Designing a minibinder against a RelE/RelB antitoxin

A tyrosine on one of the target's strands offered a broad aromatic ring in a site otherwise rich in charge. Beside it lay small, greasy strand residues, and beyond those ran a helical surface lined with acidic side chains. The target was the antitoxin of a RelE/RelB toxin-antitoxin system from Bacillaceae, possibly a single domain of it.

The target sequence: MMMQNLLSATQVRADFSQFIDNVVHVKPQAVKRNRDVFWSISQKVTTELLAGYSIVVEYEQEEDGSFAGSLLPLNDIVCYGATFEAMIEDAAQQLVEYAQDYYQDFSRYYHSPNRKAHLPYVLNVLSQENLDGVKALIRG

The starting binder, a 65-residue miniprotein: MEELLRKFEALIPEFRPGTNPFDSFREIHFDFPRERGGRVTFTPAAKARRSRIIRELRDLMIDNP

A model of the two together, with the target as the first chain:
């Protein structure tokens, strides 16, 4: 049946600190304003929801010992390094740049025919505190 | 179509029509910005230039799906 746990925008405004505390420590909350509905979800729960969206590096070691590769499913991200770790750091730096570009121009990227599916990966990147966290998203 | 191909060729001189531009760029990128006879020096300036080229390619692909 209809969900009975919708908060009104008025209720959220009346005690925003309580709303935050509940979303972070208790459960996701849906908020309704007129016909618009949105969900607020903690970062922890969001990370758990998105855990299955893995980024994989395809790479080769060159004759000079260096590494060159590209990411899946973000196949227009190419990376390079003198060592494997340097290649991963290069890929992570480019992931941050891409995710920031995507977020900054969201409607254009999200509605692009081949880039809508990138959103879970973009959110995973944007949720990391530092570059080491972004490196940890890359499997290889 | 001719204008789009010209834009790709301006960004990637080795671009071959009928191929994915990022495949052509990956091939070139592994040599670029290689020094003569070496390939391991990837300076911050070279990385920044790569980022600009990639963004321009993405813009072209997004705007000409």
């Amino acid at each position: 049946m209809m969900m009975q746990n919708l908060l009104s925008a008025t209720q959220v405004r009346a005690d925003f600190s309580q709303f935050i505390d509940n979303v972070v420590h208790v459960k996701p909350q849906a908020v309704k304003r007129n016909r618009d509905v949105f969900w607020s979800i903690s970062q922890k729960v969001t990370t758990e929801l998105l855990a299955g969206y893995s980024i994989v590096v395809e790479y080769e070691q060159e004759e000079d010992g260096s590494f060159a590769g590209s990411l899946l499913p973000l196949n227009d991200i190419v990376c390079y390094g003198a060592t494997f770790e340097a290649m991963i750091e290069d890929a992570a730096q480019q992931l941050v740049e891409y995710a920031q570009d995507y977020y900054q121009d969201f409607s254009r990227y999200y509605h692009s025919p081949n880039r809508k599916a990138h959103l879970p990966y973009v959110l995973n990147v944007l949720s990391q505190e530092n570059l080491d966290g972004v490196k940890a998203l890359i499997r290889g | 179509m001719e204008e789009l191909l010209r834009k790709f060729e301006a960004l990637i001189p080795e671009f071959r029509p009928g191929t994915n531009p990022f495949d052509s760029f990956r091939e070139i990128h592994f040599d670029f910005p290689r020094e003569r006879g070496g390939r391991v020096t990837f300076t911050p300036a070279a990385k920044a230039r790569r980022s600009r080229i990639i963004r321009e390619l993405r813009d072209l692909m997004i705007d000409n799906p």

Every structure and binding outcome here was predicted, and none was tested by experiment. In the starting model, the binder's second helix lay against the target's strands, a loop passed that tyrosine, Tyr80, and the third helix met the charged surface. Each candidate was built from the best design so far, the working design, and compared with it.

The first candidate carried Arg50Met. In the binder's third helix, Arg50 formed a salt bridge with the target's Asp90 and rested against Gln94. With methionine in place, the binder was predicted to fall far short of the working design. No reliable pose emerged. Methionine is long but uncharged, so the likely cost was leaving Asp90 without this partner.

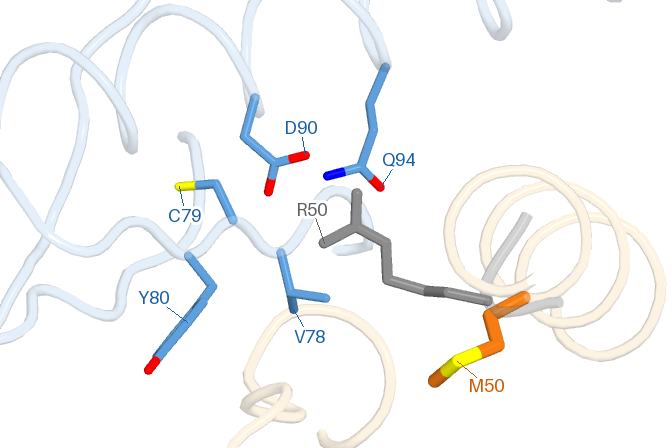
Arg50Met overlaid on the earlier pose near Asp90 and Gln94, with the old side chain gray, the new one orange and target residues blue. In every panel, a dashed line is a polar contact in that particular model; a bond that most other predictions lack is treated as absent in the text.

Next came Arg39Ser and Phe42Leu, both in the binder's loop. Arg39 grazed the target's Asp64 and Ser66, while Phe42 leaned on Tyr80. The predicted consequence was stronger binding, and this became the working design. Ser39 made no lasting contact, and Leu42 still met Tyr80, so an aromatic ring was evidently unnecessary there. The contacts did not explain the gain, and neither substitution could be credited alone.

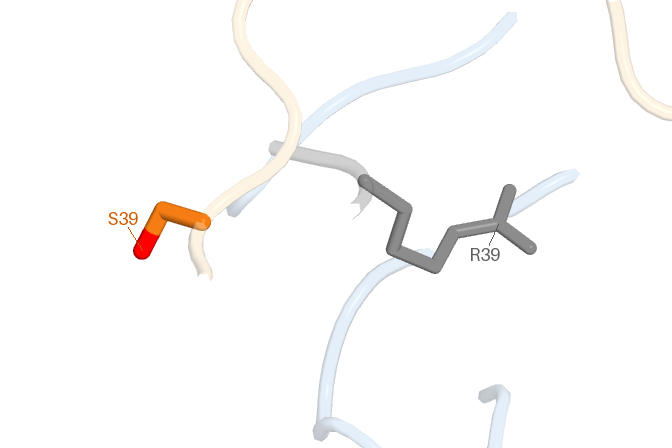
Arg39Ser, with the old binder overlaid on the new pose and no target residue close enough to draw.

Glu56Lys reversed a charge in the third helix, at a residue with no stable target contact. This was likely a far poorer binder than the working design, and it could not be placed with confidence. The contacts offered no explanation, though the glutamate may have steadied its own arginine-rich helix.

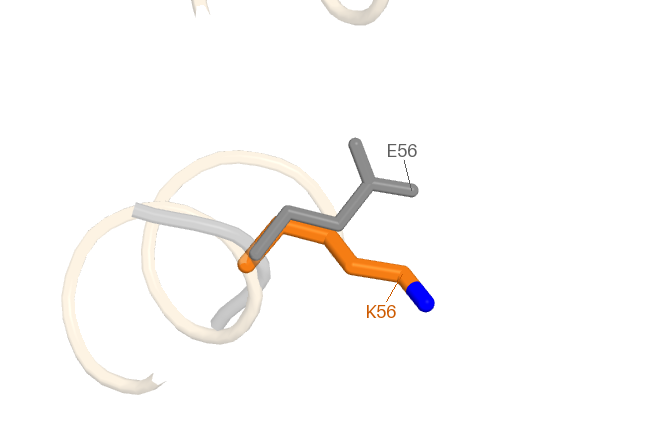
Glu56Lys, with no target residue near enough to show.

Phe25Leu altered the second helix. Phe25 had touched the target's Val78 at the start but had no consistent contact in the working design. With the substitution, predicted affinity held, and the working design stayed. Leu25 settled against Val78, a natural hydrophobic pairing that seemed to add little.

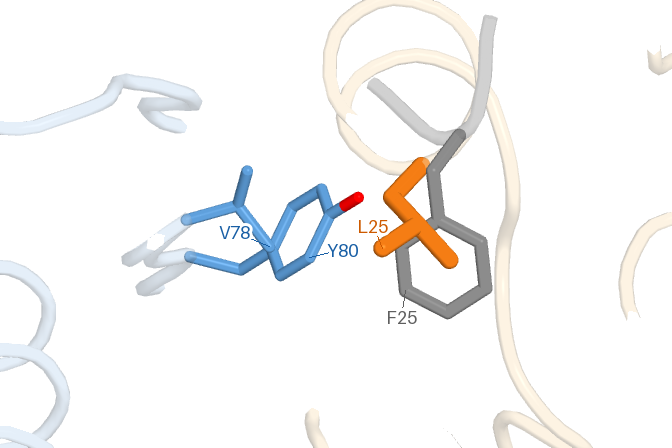
Phe25Leu beside the target's Val78 and Tyr80.

Phe25Met tried a flexible side chain in place of the same loosely engaged ring. Grafting it onto the working design left the modelled grip about the same, and it was not kept. Met25 only brushed Val78, suggesting that little depended on close packing here.

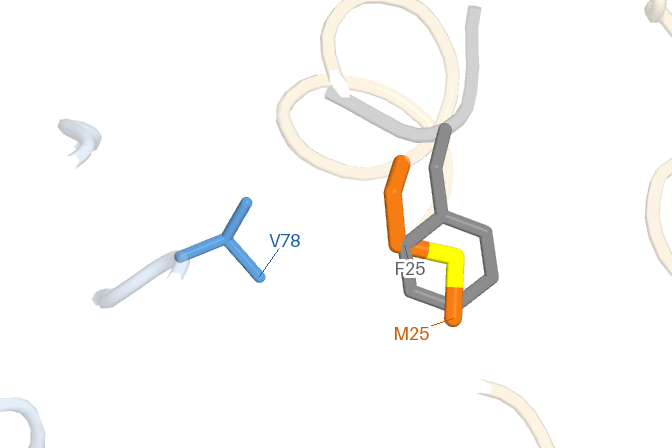
Phe25Met near the target's Val78.

The next candidate combined Lys47Gly and Asp59His in the third helix. Lys47 had a salt bridge to the target's Asp90 and a hydrogen bond to Gln93, and Asp59 paired with Arg108. With both in place, the binder appeared in prediction to underperform the working design. Its pose was uncertain. Each substitution removed a complementary charge, and glycine also tends to destabilize helices, so either could have been responsible.

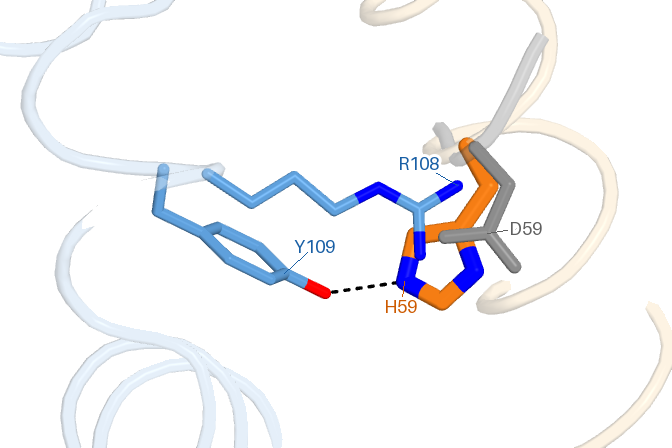
Asp59His near the target's Arg108 and Tyr109.

Arg50Gln came paired with Ile62Arg. Arg50 bridged to Asp90, while Ile62, late in the third helix, nestled among the target's Arg108, Tyr109, Ser112 and Arg115. The computed consequence was much weaker binding, with no dependable pose. Position 50 again lost its charge, and a new arginine between target arginines would plausibly be repelled. Their separate costs remained unknown.

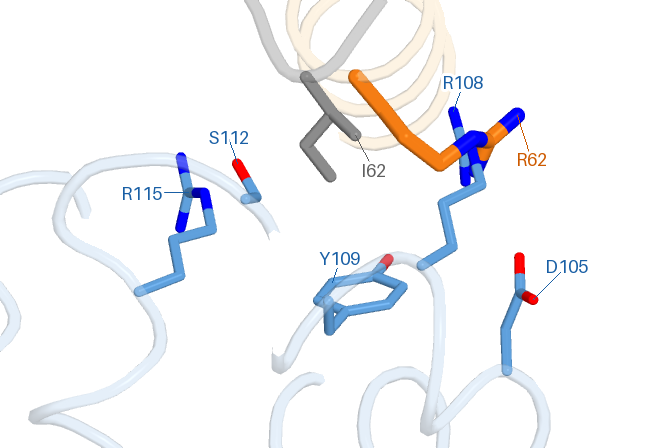
Ile62Arg overlaid on the earlier pose, among the target's Asp105, Arg108, Tyr109, Ser112 and Arg115.

Leu42Ile and Asp59Lys changed the loop residue resting on Tyr80 and the acid paired with Arg108. The result was likely a poorer binder than the working design, again without a trustworthy pose. Lysine facing arginine seemed the likelier culprit, consistent with the histidine candidate, but isoleucine's branching could also have disturbed the loop.

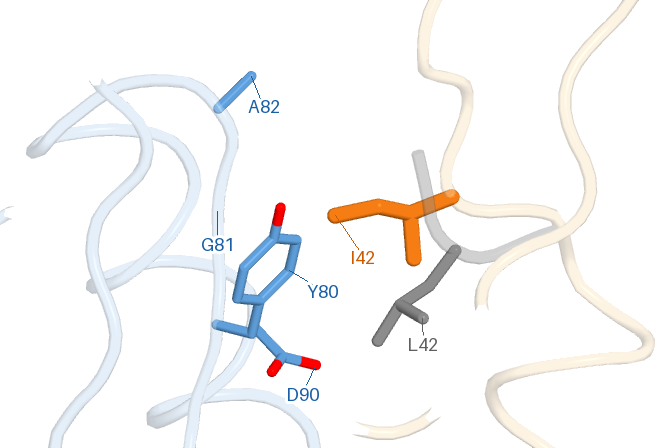
Leu42Ile near the target's Tyr80, Gly81, Ala82 and Asp90.

Pro33Ile replaced a proline in the second helix that had no regular contact with the target. As a result, predicted affinity increased greatly, and this became the working design. Ile33 fitted against the target's Glu62, Ala68 and Tyr80. The binder's Arg26 traded its hydrogen bond to Ser70 for one to the backbone of Asn75, and His29 gained one to the backbone of Gly69. Isoleucine probably covered a greasy patch that proline had left open. It also restored a backbone amide hydrogen, which may have helped the helix sit better along the strands.

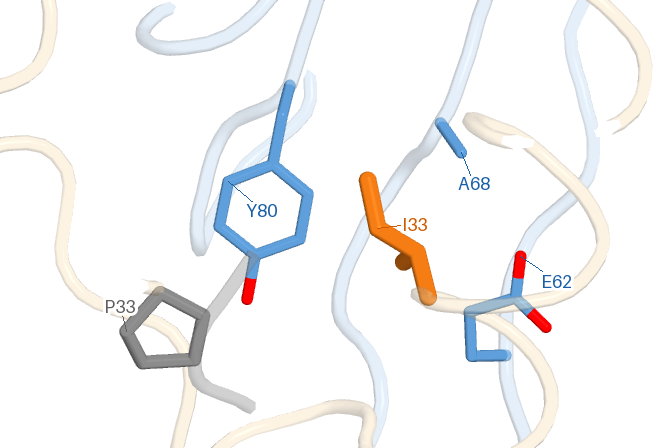
Pro33Ile with the target's Glu62, Ala68 and Tyr80, the old binder overlaid on the new pose.

His29Trp and Ser51Lys followed. The binder's His29 lay against Val78 and Cys79 and hydrogen-bonded to the backbone of Gly69 and Cys79, while Ser51 hydrogen-bonded to Glu97. Adding the pair left the predicted grip essentially unchanged, and neither was kept. Trp29 preserved the backbone bonds and reached Tyr80, and Lys51 formed a salt bridge with Glu97. Meanwhile the binder's loop rearranged around Asp64, and Lys47 let go of Gln93. The gains and losses may have cancelled.

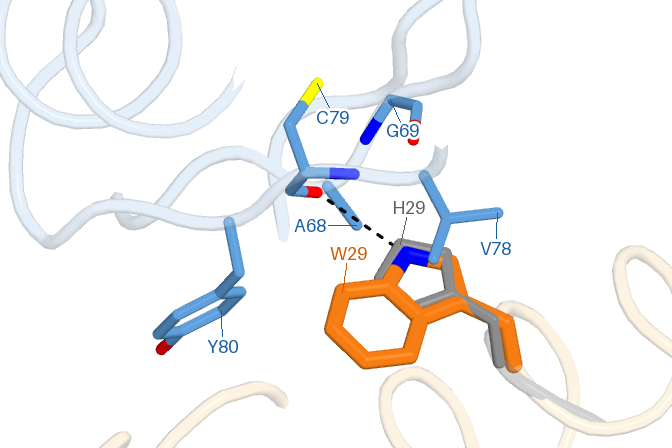
His29Trp beside the target's Gly69, Val78, Cys79 and Tyr80.

Gly37Met added a side chain to a loop residue whose backbone hydrogen-bonded to Tyr80. With it in place, the binder was predicted to match the working design, which stayed. Met37 made no persistent contact, and neighboring Gly38 lost its backbone bond to the target's Asp64. These loop bonds were apparently dispensable.

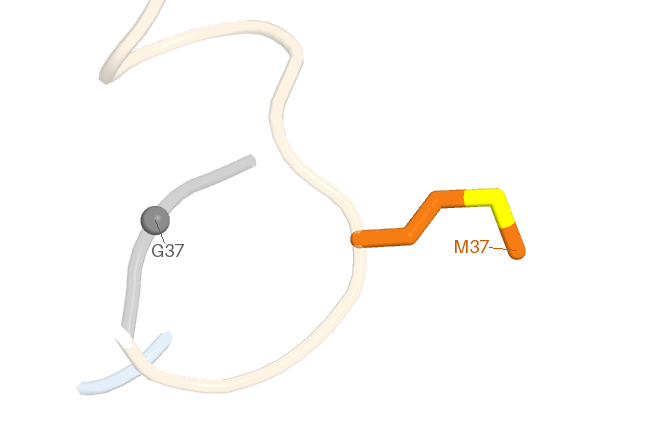
Gly37Met, with the old binder overlaid on the new pose and no target residue within drawing range.

Arg50Pro and Arg55Gln replaced the third-helix arginines that paired with the target's Asp90 and Asp101. The predicted consequence was weakened binding. Pro50 had no stable contact, and Gln55 hydrogen-bonded to Tyr109 instead. The binder's Lys47 and Ser51 also lost their bonds to Gln93 and Glu97. Lost charge pairing, a helix distorted by proline, or both could account for this.

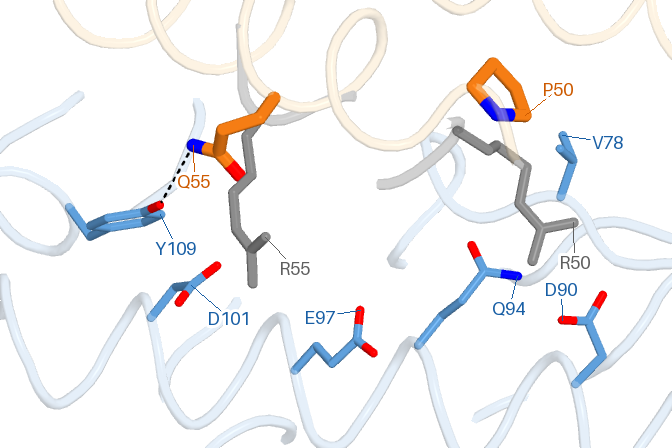
Arg50Pro and Arg55Gln facing the target's Asp90, Gln94, Glu97, Asp101 and Tyr109.

Phe22Asn exchanged a second-helix ring, which lay against the target's Asp76, for a small polar group. This was likely a far poorer binder than the working design. Asn22 still touched Asp76 and added a hydrogen bond to Asn75, but the binder's Met61 lost its hold on Asn114, and Gly38 its bond to Asp64. Such distant losses suggested that the ring supported the binder's shape or seating in a way a hydrogen bond could not.

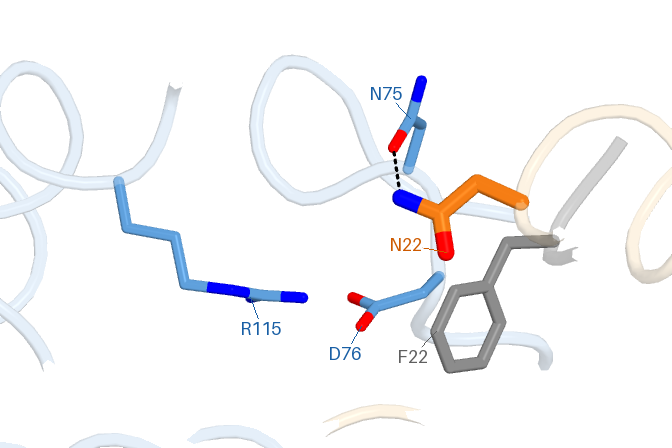
Phe22Asn near the target's Asn75, Asp76 and Arg115.

Gly37Asn was combined with Ile54Tyr. Gly37 had its backbone bond to Tyr80, and Ile54, in the third helix, lightly touched Asp76 and Gln94. As a result of the pair, computed affinity decreased sharply. Asn37 had no lasting contact, and Tyr54 merely skimmed Asp76, Val78 and Gln94. The binder's Lys47 regained its bridge to Asp90, but in the second helix Phe25 lost Val78, His29 lost Gly69 and Phe30 lost Glu60. Since position 37 had tolerated methionine, crowding by tyrosine was a plausible cause, though asparagine could not be cleared.

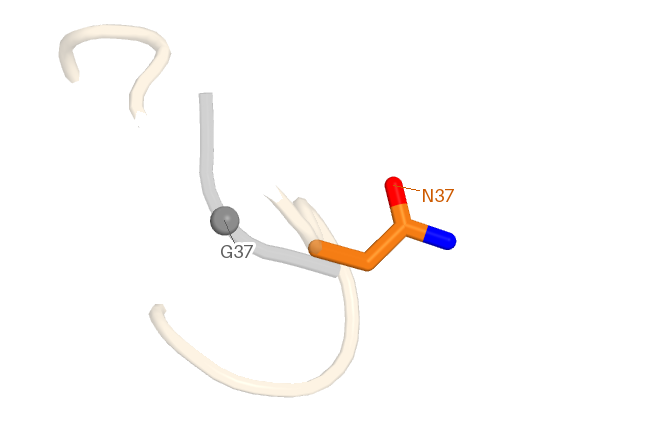
Gly37Asn, with the old binder overlaid on the new pose and no target residue close enough to appear.

Phe25Ile revisited a ring that by now rested on Val78 again. Grafting it onto the working design left the expected grip much as it was, and it was not adopted. Ile25 kept the Val78 contact, the binder's Phe8 joined in, and the loop shifted its bonds to Asp64. Like leucine and methionine, isoleucine seemed to supply all the hydrophobic bulk needed.

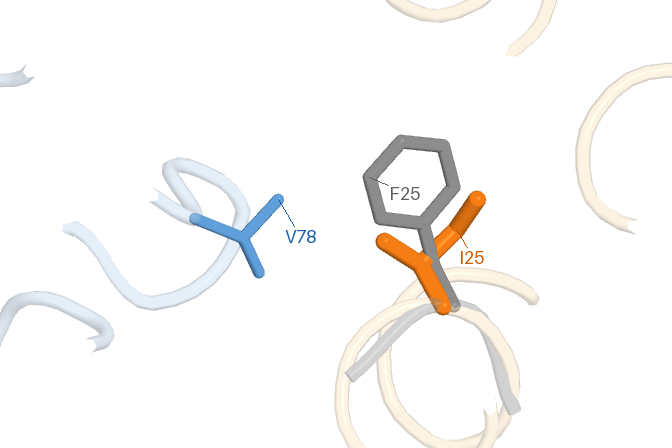
Phe25Ile next to the target's Val78.

Arg58Lys shortened a basic side chain in the third helix. Arg58 bridged to the target's Asp76 and lay against Tyr98 and Arg115, close to the latter's like charge. With lysine in place, the binder was predicted to equal the working design, which was retained. Lys58 bridged to Asp101 instead, hydrogen-bonded to Tyr109 and kept touching Tyr98 and Arg115. The site apparently accepted either arrangement.

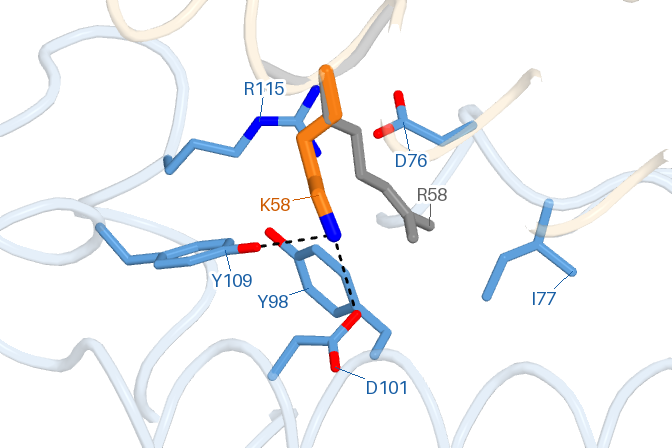
Arg58Lys among the target's Asp76, Tyr98, Asp101, Tyr109 and Arg115.

Arg58Ala cut away most of that same arginine, with its reach to Asp76, Tyr98 and Arg115. The modelled consequence was preserved binding, and the working design stayed. Ala58 scarcely reached Asp76 and Arg115. Perhaps repulsion from Arg115 had offset the salt bridge all along, so that even a well-connected residue contributed little overall.

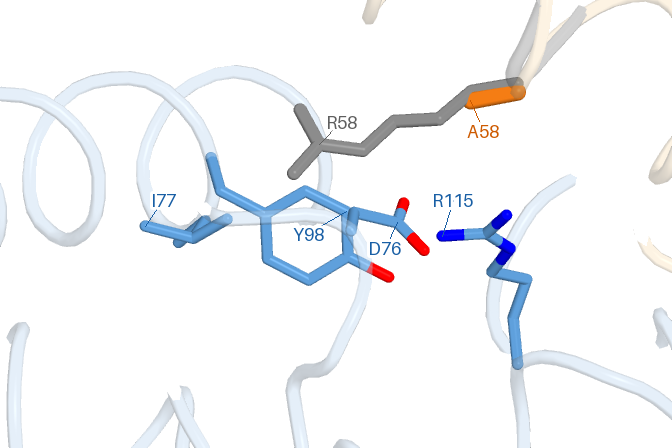
Arg58Ala near the target's Asp76, Tyr98 and Arg115.

The best design overall therefore carried Pro33Ile, Arg39Ser and Phe42Leu. It was predicted to bind far better than the starting design, with a confidently modelled interface.

Its sequence: MEELLRKFEALIPEFRPGTNPFDSFREIHFDFIRERGGSVTLTPAAKARRSRIIRELRDLMIDNP

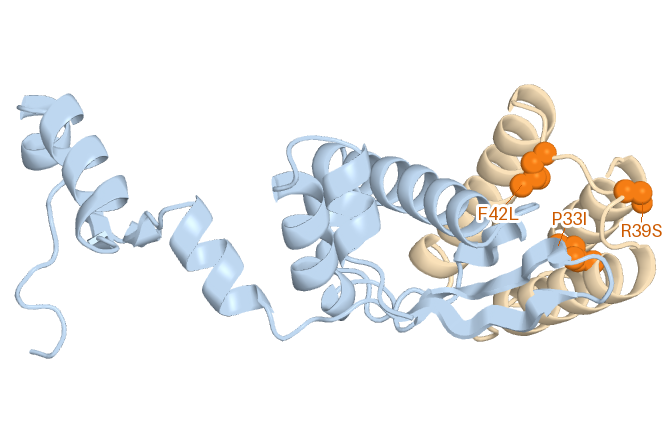
The final complex, with the target pale blue, the binder pale orange and the side chains changed from the start as orange spheres.

Against the target's strands, the predictions favored hydrophobic coverage. The clearest gain came from isoleucine at binder position 33, against the target's Ala68 and Tyr80, with leucine sufficient at 42. They also favored phenylalanine over a small polar residue at 22, and a ring at 29 able to hydrogen-bond to the target's backbone. Along the charged surface, they favored matching partners, above all the binder's Arg50 opposite Asp90. Candidates that changed other residues at the same time gave softer support to Lys47 near Asp90 and Gln93, Arg55 opposite Asp101, Asp59 opposite Arg108, and a nonpolar Ile62.

Binder position 25 accepted every hydrophobic side chain tried, and 58 needed neither length nor charge. The predictions argued against neutralizing Arg50 or reversing the charge of Glu56, despite its lack of target contact. More tentatively, they argued against positive charge near the target's Arg108 and Arg115, a bulky ring at 54, and glycine or proline in the third helix.